# Designing a minibinder for a lipocalin-like protein

The target is a lipocalin-like protein from Prolixibacteraceae.

Target sequence: MSDTIDITGRWLFSEDFGYGTDSGYVDLEQKGSRLSGTLQFAEQIEGEETFIVRQEIYGTVTGRIVSMKSKSCEILFNNQDITYELDSWKGKITDEGKITGNSIDDEGTTGRFVMERVNVQTSRSSDDISFGIN

Starting binder: MSEEKEELEKEIIALKNFLEQAEEMKEDNEEDYEEFEEELEKLEDMSEEEKEQLKRDYKEIFEDFMDKIERQKKIRRKLLERLEEELEQ

Backbone model:
């Protein structure tokens, strides 16, 4: 009996770190307990222009425990001189099938993140990503 | 003058709250590390080499997370000390 849950696929990603938020998606590939993937989100900081970050990530999933770390990042719609700190995330797979937890960057900014599976149908694609708003 | 003292006292309370929350995050991470080790021992179809690599990967992420927390605790502890000294003046 395997205790490893398969989280391969596309997940909607949201994160709240107080003075700003991230919204986007993460594509995960799982091989055993090892994760790799690409996280892409729009970041909204109070009083600042929105920008897009794409990060290569790696991590582990063991039981319900999910840990991820960015190993590189790229700013896609950049005005000059934006640098982005590499992030770490730790979370757990919930009974509802979400992944929730905390994040922290190199400057110590902490946040709460939530990942939800994309409800994939034959017509859905990455260009249909909705940044959900209440 | 009492407005400045009140703002200082509020800032001190916020720093103390952060330090307490940071400690809770550390404890949560340590508990997750123990759970990780327990779950790892249950994996029957993984070679010892694969287990060692998974331990290394997890530990790297865990230590990075903890180092960031400790760095922020250190910074805020120093600020708290300075603000408390200022309040006593």

All structures and outcomes below are computational predictions, untested by experiment.

## Design 1

Binding after Phe18Asn/Glu44Asp is predicted to improve. Neither binder position 18, in helix 1, nor position 44, in a loop, touches the target steadily before or after, so the contacts do not explain the gain. This design becomes the parent, the best so far, on which further mutations are made.

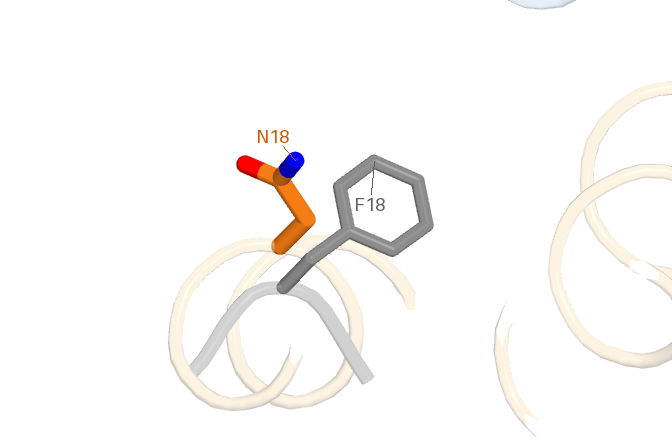
Phe18Asn, with the old side chain gray and the new one orange; target residues, blue in the close-ups, are too distant to appear here. Dashes in these pictures mark polar contacts in a single prediction; the text counts only contacts that most of the models share.

## Design 2

Applied to the parent, Asp32Leu/Asp57Glu is predicted to disfavor binding. In helix 1, Asp32 forms salt bridges with target Lys90 and Lys92; leucine lies against both lysines but cannot pair with their charges. That loss may outweigh the salt bridge that Glu57, in helix 2, gains with target Arg34. The parent is kept.

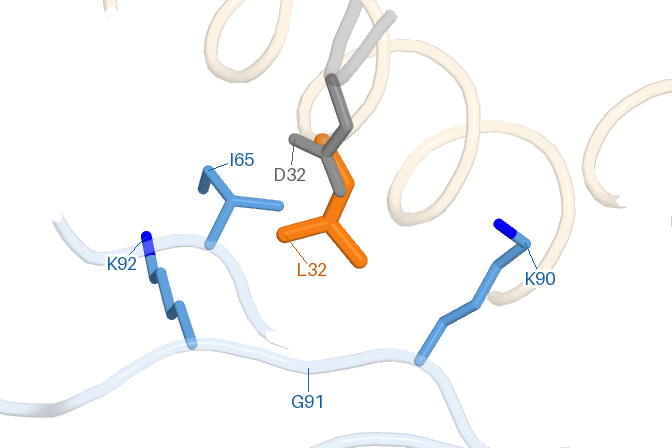
Asp32Leu with target Ile65, Lys90, Gly91 and Lys92.

## Design 3

The Met25Ile/Asn29Val/Lys68Asn mutations severely compromise predicted affinity. In the parent, Met25 rests on target Asn102 and Thr110, and Asn29 hydrogen-bonds to target Lys90. Lys68, in helix 2, forms a salt bridge with target Asp106 and hydrogen bonds to target Ser88 and the Leu86 backbone. The variant cannot be placed reliably, leaving the cause open, and is discarded.

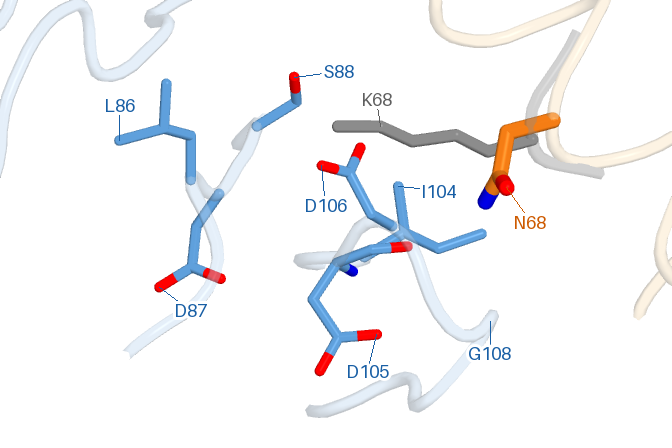
Lys68Asn laid onto the parent's pose, near target Leu86, Ser88, Ile104 and Asp106.

## Design 4

Computed binding is reduced after Glu35Gln/Arg71Gly. Neutral glutamine in helix 1 loses the salt bridge to target Lys92 and most of the packing on target Ile65. Arg71 only grazes target Asp106 in this parent, but glycine may also destabilize helix 2. Neither mutation is retained.

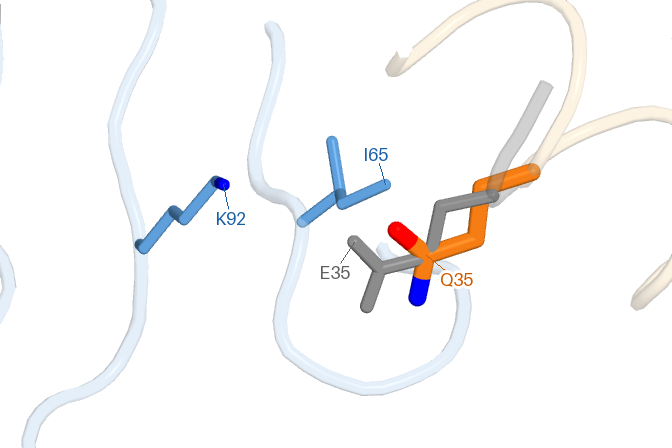
Glu35Gln with target Ile65 and Lys92.

## Design 5

On the same parent, Asn18Tyr/Phe36His/Arg56Lys is predicted to favor binding. Tyr18 reaches the backbone of target Gly108 with a hydrogen bond that asparagine did not make. Also in helix 1, His36 keeps phenylalanine's packing against target Thr62 and adds a hydrogen bond to it. Position 56 remains out of steady contact. Either new bond could contribute, and all three mutations carry forward.

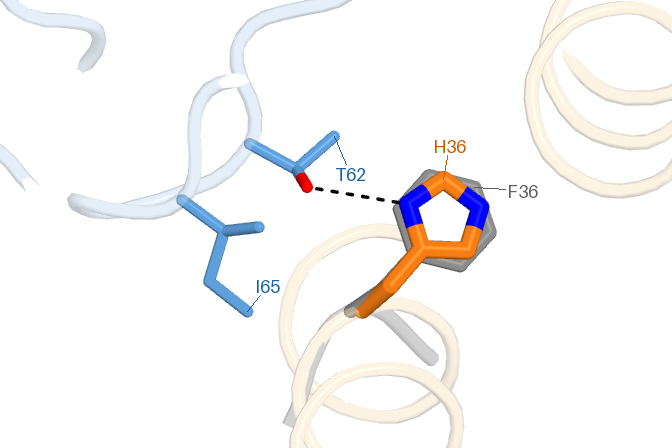
Phe36His with target Thr62 and Ile65.

## Design 6

The Asp57Glu/Lys68Asn pair sharply lowers predicted affinity. Either acid at position 57 pairs with target Arg34. Asn68, however, gives up lysine's salt bridge to target Asp106, its packing along target residues 104–106 and its bond to the target Leu86 backbone, in exchange for a hydrogen bond to the target Asp105 backbone. Lost reach and charge are the likely cost, and the parent stands.

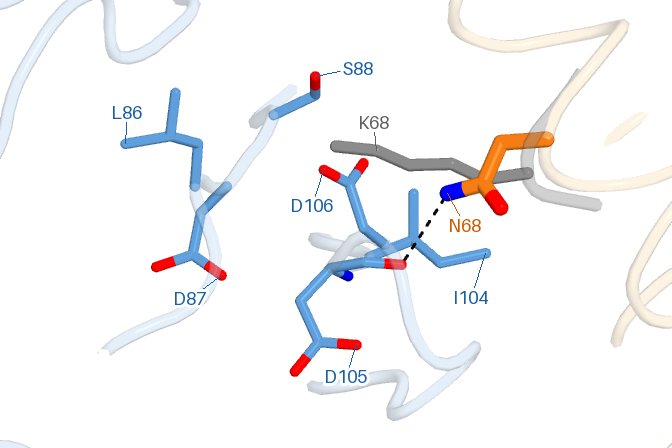
Lys68Asn near target Leu86, Ile104, Asp105 and Asp106.

## Design 7

Binding after Asn29Ile/Phe65Ala is expected to be far weaker, and no dependable complex emerges. Asn29 only brushes target Lys90 in this parent, whereas Phe65, in helix 2, covers the target strands at residues 88–90 and 102–104. Alanine is probably too small to replace that ring, though the two mutations are not tested separately. Both are dropped.

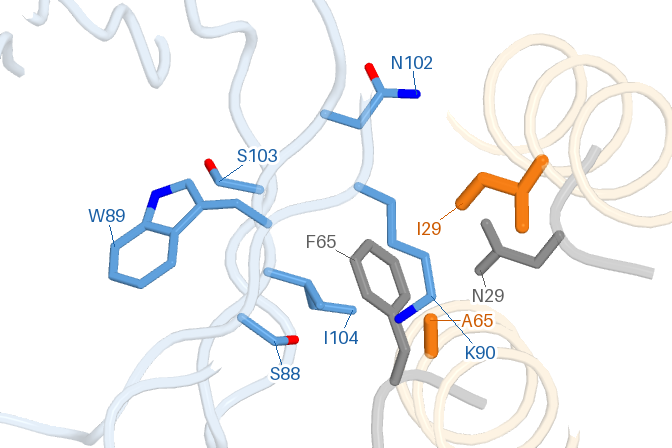
Phe65Ala and Asn29Ile with target Ser88, Trp89, Lys90, Asn102, Ser103 and Ile104.

## Design 8

Introducing Lys68Leu/Gln72Gly disfavors binding in the model. Leucine preserves the packing along target residues 104–106 but loses the Asp106 salt bridge and the Leu86 backbone bond, suggesting that packing alone is insufficient. In the same helix, Gly72 loses glutamine's hydrogen bond to the target Glu107 backbone, although binder Arg76 now makes one. The parent is unchanged.

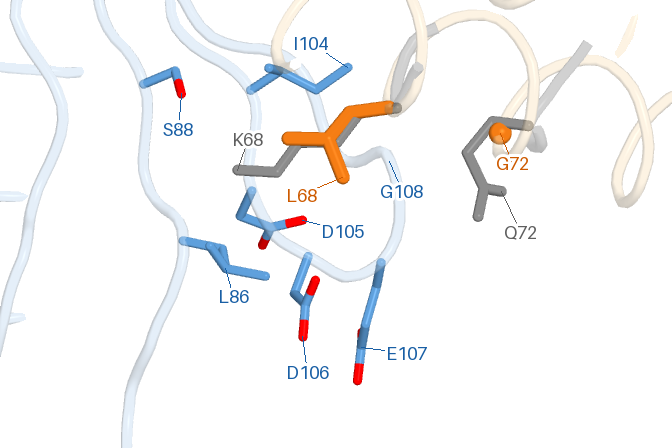
Lys68Leu and Gln72Gly near target Leu86, Ile104, Asp106, Glu107 and Gly108.

## Design 9

The Glu35Trp/Tyr58Leu/Ile61Leu mutations greatly compromise computed affinity. In the parent, Glu35 pairs with target Arg64, while binder Tyr58 and Ile61, in helix 2, both lie against target Ser67. Ile61 also touches target Tyr58, Met68 and Lys69. Lost charge or altered shape could be responsible, but the variant's position is too uncertain to tell. It is set aside.

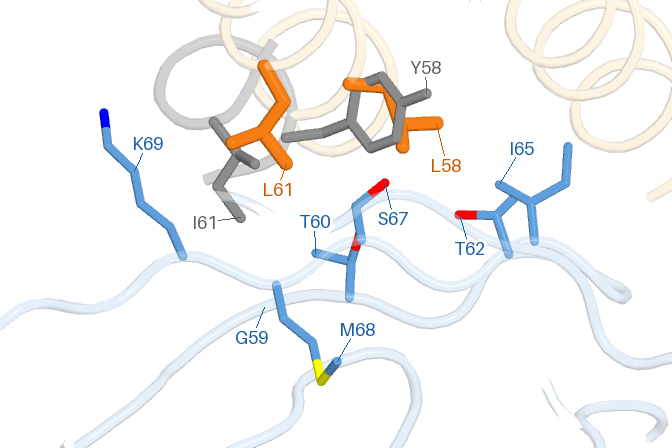
Ile61Leu and Tyr58Leu near target Thr60, Ser67, Met68 and Lys69.

## Design 10

Predicted binding falls steeply after Asp57Asn/Tyr58Asn/Gln72Lys. These mutations remove the charge that pairs with target Arg34, the ring that rests on target Ser67 and the amide that bonds to the target Glu107 backbone. With no trustworthy model of the complex, their effects cannot be separated. The parent remains.

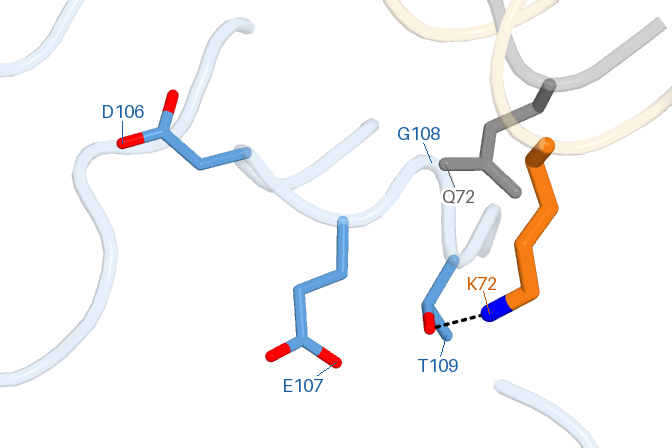
Gln72Lys with target Asp106, Glu107, Gly108 and Thr109.

## Design 11

Applied to the parent, Glu6Lys/Gln53Glu/Gln72Gly is predicted to favor binding strongly. In helix 2, Glu53 turns a glancing contact with target Arg34 into a salt bridge, joining Asp57. Gly72 loses its bond to the target Glu107 backbone, but binder Arg76 supplies one and binder Ile75 settles against Glu107, perhaps because glycine leaves room. Position 6, in helix 1, makes no steady contact.

No mutation can be credited alone, although the result suggests that Lys68Leu was the liability in design 8. This becomes the new parent.

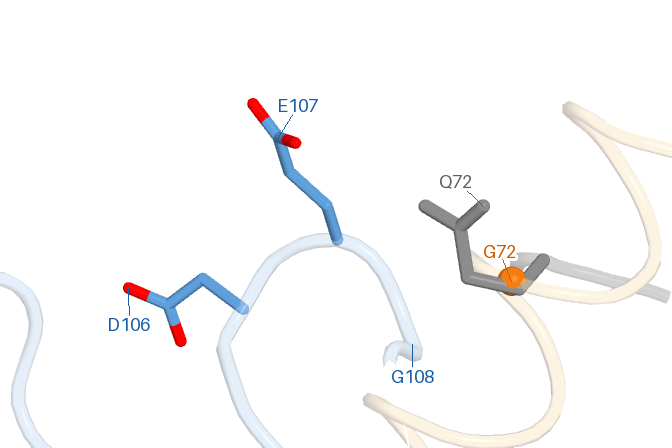
Gln72Gly with target Asp106, Glu107 and Gly108.

## Design 12

The Asp57Glu/Lys68Asn/Glu86Ala combination compromises predicted affinity. Glu57 keeps the bridge to target Arg34 and adds packing on target Tyr58 and Thr60, while binder position 86 stays off the interface. Asn68 again loses the links to target Asp106 and Leu86, and here also to Ser88, making it the probable cause. The design is not kept.

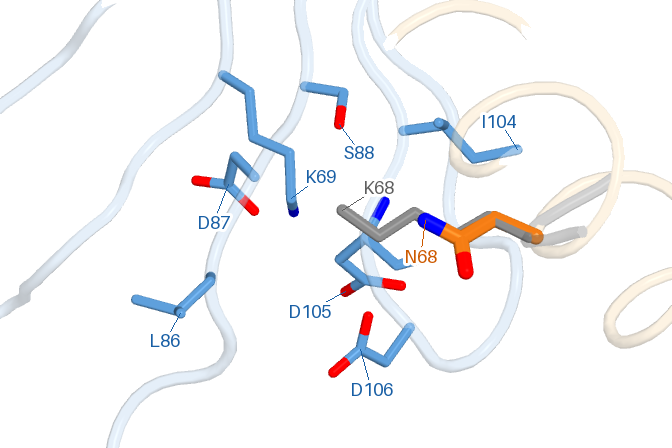
Lys68Asn near target Lys69, Leu86, Ser88, Asp105 and Asp106.

## Design 13

Binding after Asp32Leu/Lys68Asn is predicted to be greatly reduced. Both new side chains still touch the target, but the salt bridges to target Lys90, Lys92 and Asp106 disappear. Asn68 does remove a like-charge pairing with target Lys69, which apparently offers too little compensation. The parent is retained.

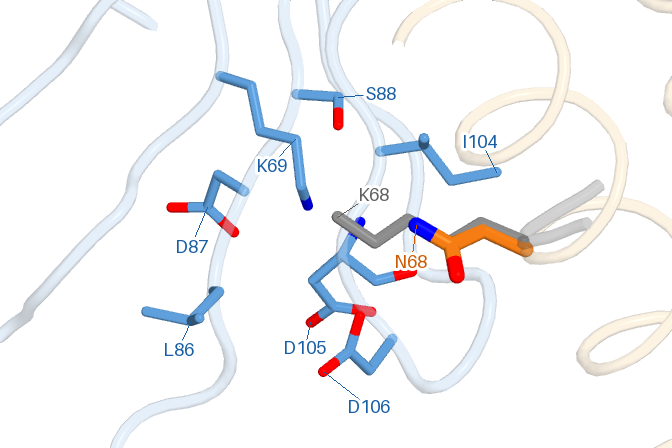
Lys68Asn near target Lys69, Ser88, Ile104, Asp105 and Asp106.

## Design 14

On the current parent, Asp32Leu/Asp57Glu strongly disfavors modelled binding. As in design 2, Leu32 lies along target residues 90–92 without pairing with either lysine. Glu57 maintains the bridge to target Arg34, so the missing charge at position 32 is the likelier explanation. The pair is again discarded.

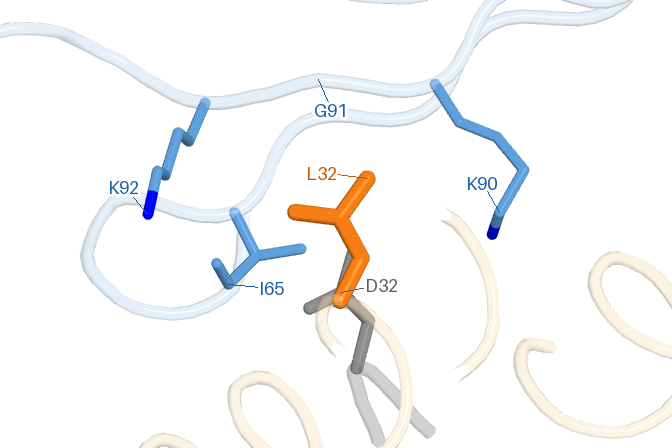
Asp32Leu beside target Ile65, Lys90, Gly91 and Lys92.

## Design 15

The Met25Ile/Glu53Gln/Asp64Glu mutations largely spare predicted affinity. Ile25 rests on target Asn102 and Thr110, as methionine does. In helix 2, Glu64 keeps the salt bridge to target Lys69 but loses a hydrogen bond to target Ser88.

Gln53 gives up its bridge to target Arg34, so that bridge alone may not explain design 11, although a new one between binder Asp28 and target Lys90 could mask the loss. The parent stays.

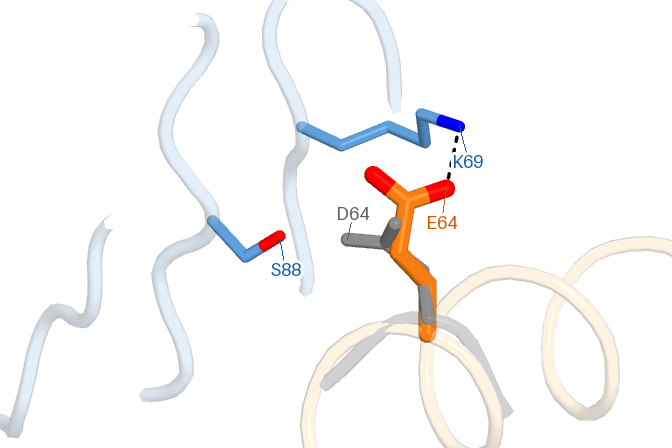
Asp64Glu with target Lys69 and Ser88.

## Design 16

Computed binding is much weaker after Asn29Phe/Ile69Tyr/Arg71Leu. Phe29 touches target Lys90 but cannot reproduce asparagine's hydrogen bond. In helix 2, Tyr69 loses most of isoleucine's packing on target Ile104, and Leu71 loses arginine's salt bridge and backbone hydrogen bond to target Asp106. Each loss may contribute, and none of the mutations is kept.

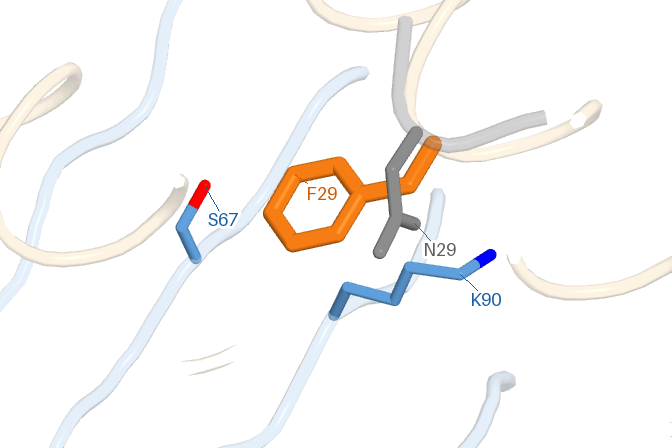
Asn29Phe with target Ser67 and Lys90.

## Design 17

Applied to the parent, Met25Ile/Asp28Glu/Asp57Glu is predicted to be roughly neutral. Ile25 again preserves methionine's contacts, and Glu28, in helix 1, only skims target Lys90 and Asn102. Glu57 still pairs with target Arg34. This tolerance suggests that the mutations accompanying Asp57Glu caused the losses in designs 2, 6, 12 and 14. The parent is not replaced.

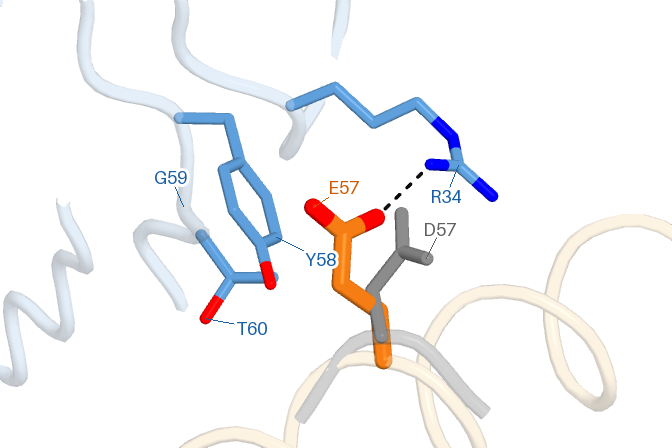
Asp57Glu with target Arg34, Tyr58, Gly59 and Thr60.

## Design 18

The Glu7Arg/Asp28Glu/Asp57Glu mutations leave expected affinity about the same. Position 7, in helix 1, has no steady target contact, and Glu28 again makes only marginal ones. Glu57 keeps its salt bridge and adds packing on target Tyr58 and Thr60, but binder Glu60 and Ile61 lose contacts nearby, which may cancel any benefit. The parent is kept.

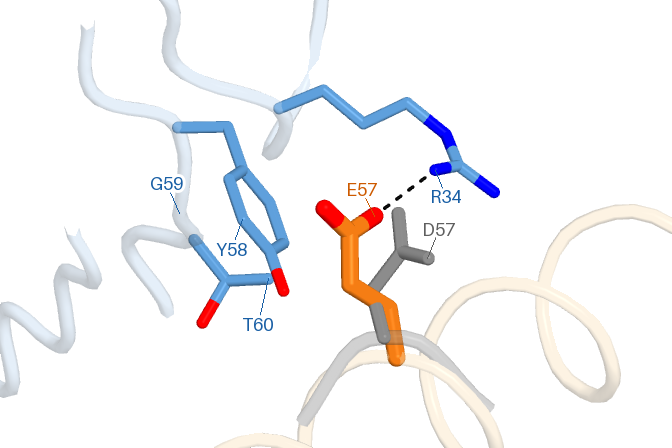
Asp57Glu beside target Arg34, Tyr58, Gly59 and Thr60.

## What the target wants from a binder

Design 11 is the best overall, with a confidently modelled interface and far better predicted binding than the start. It carries Glu6Lys/Phe18Tyr/Phe36His/Glu44Asp/Gln53Glu/Arg56Lys/Gln72Gly.

Final binder: MSEEKKELEKEIIALKNYLEQAEEMKEDNEEDYEEHEEELEKLDDMSEEEKEELKKDYKEIFEDFMDKIERGKKIRRKLLERLEEELEQ

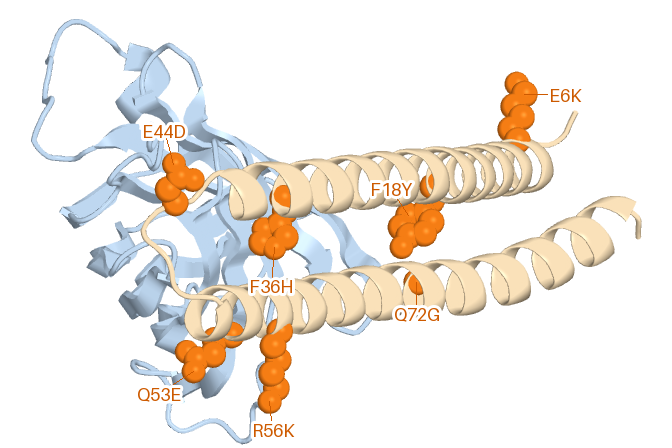
The final complex, with the target pale blue, the binder pale orange and side chains that differ from the start as orange spheres.

The predictions favor two helices that pack hydrophobic side chains against the target's strands and match the surrounding charges. The packing comes from the large ring of binder Phe65, together with Tyr58, Ile61, Ile69 and either methionine or isoleucine at position 25.

The most consistent preferences are for binder Asp32, between target Lys90 and Lys92, and the long, positive Lys68, which reaches target Asp106 alongside binder Arg71. Either acid appears to suit binder position 57, facing target Arg34, and position 64, facing target Lys69. Binder Asn29, Tyr18 and His36 supply hydrogen bonds. Tyr18 and His36, like Glu53 and Gly72, belong to improved designs but are not tested alone.

The predictions argue most clearly against neutral replacements for binder Asp32 or Lys68, even ones that preserve packing. Designs that shrink binder Phe65 or Tyr58, make position 29 hydrophobic, or remove the charge from Glu35 or Arg71 also fare worse, though always with other mutations present.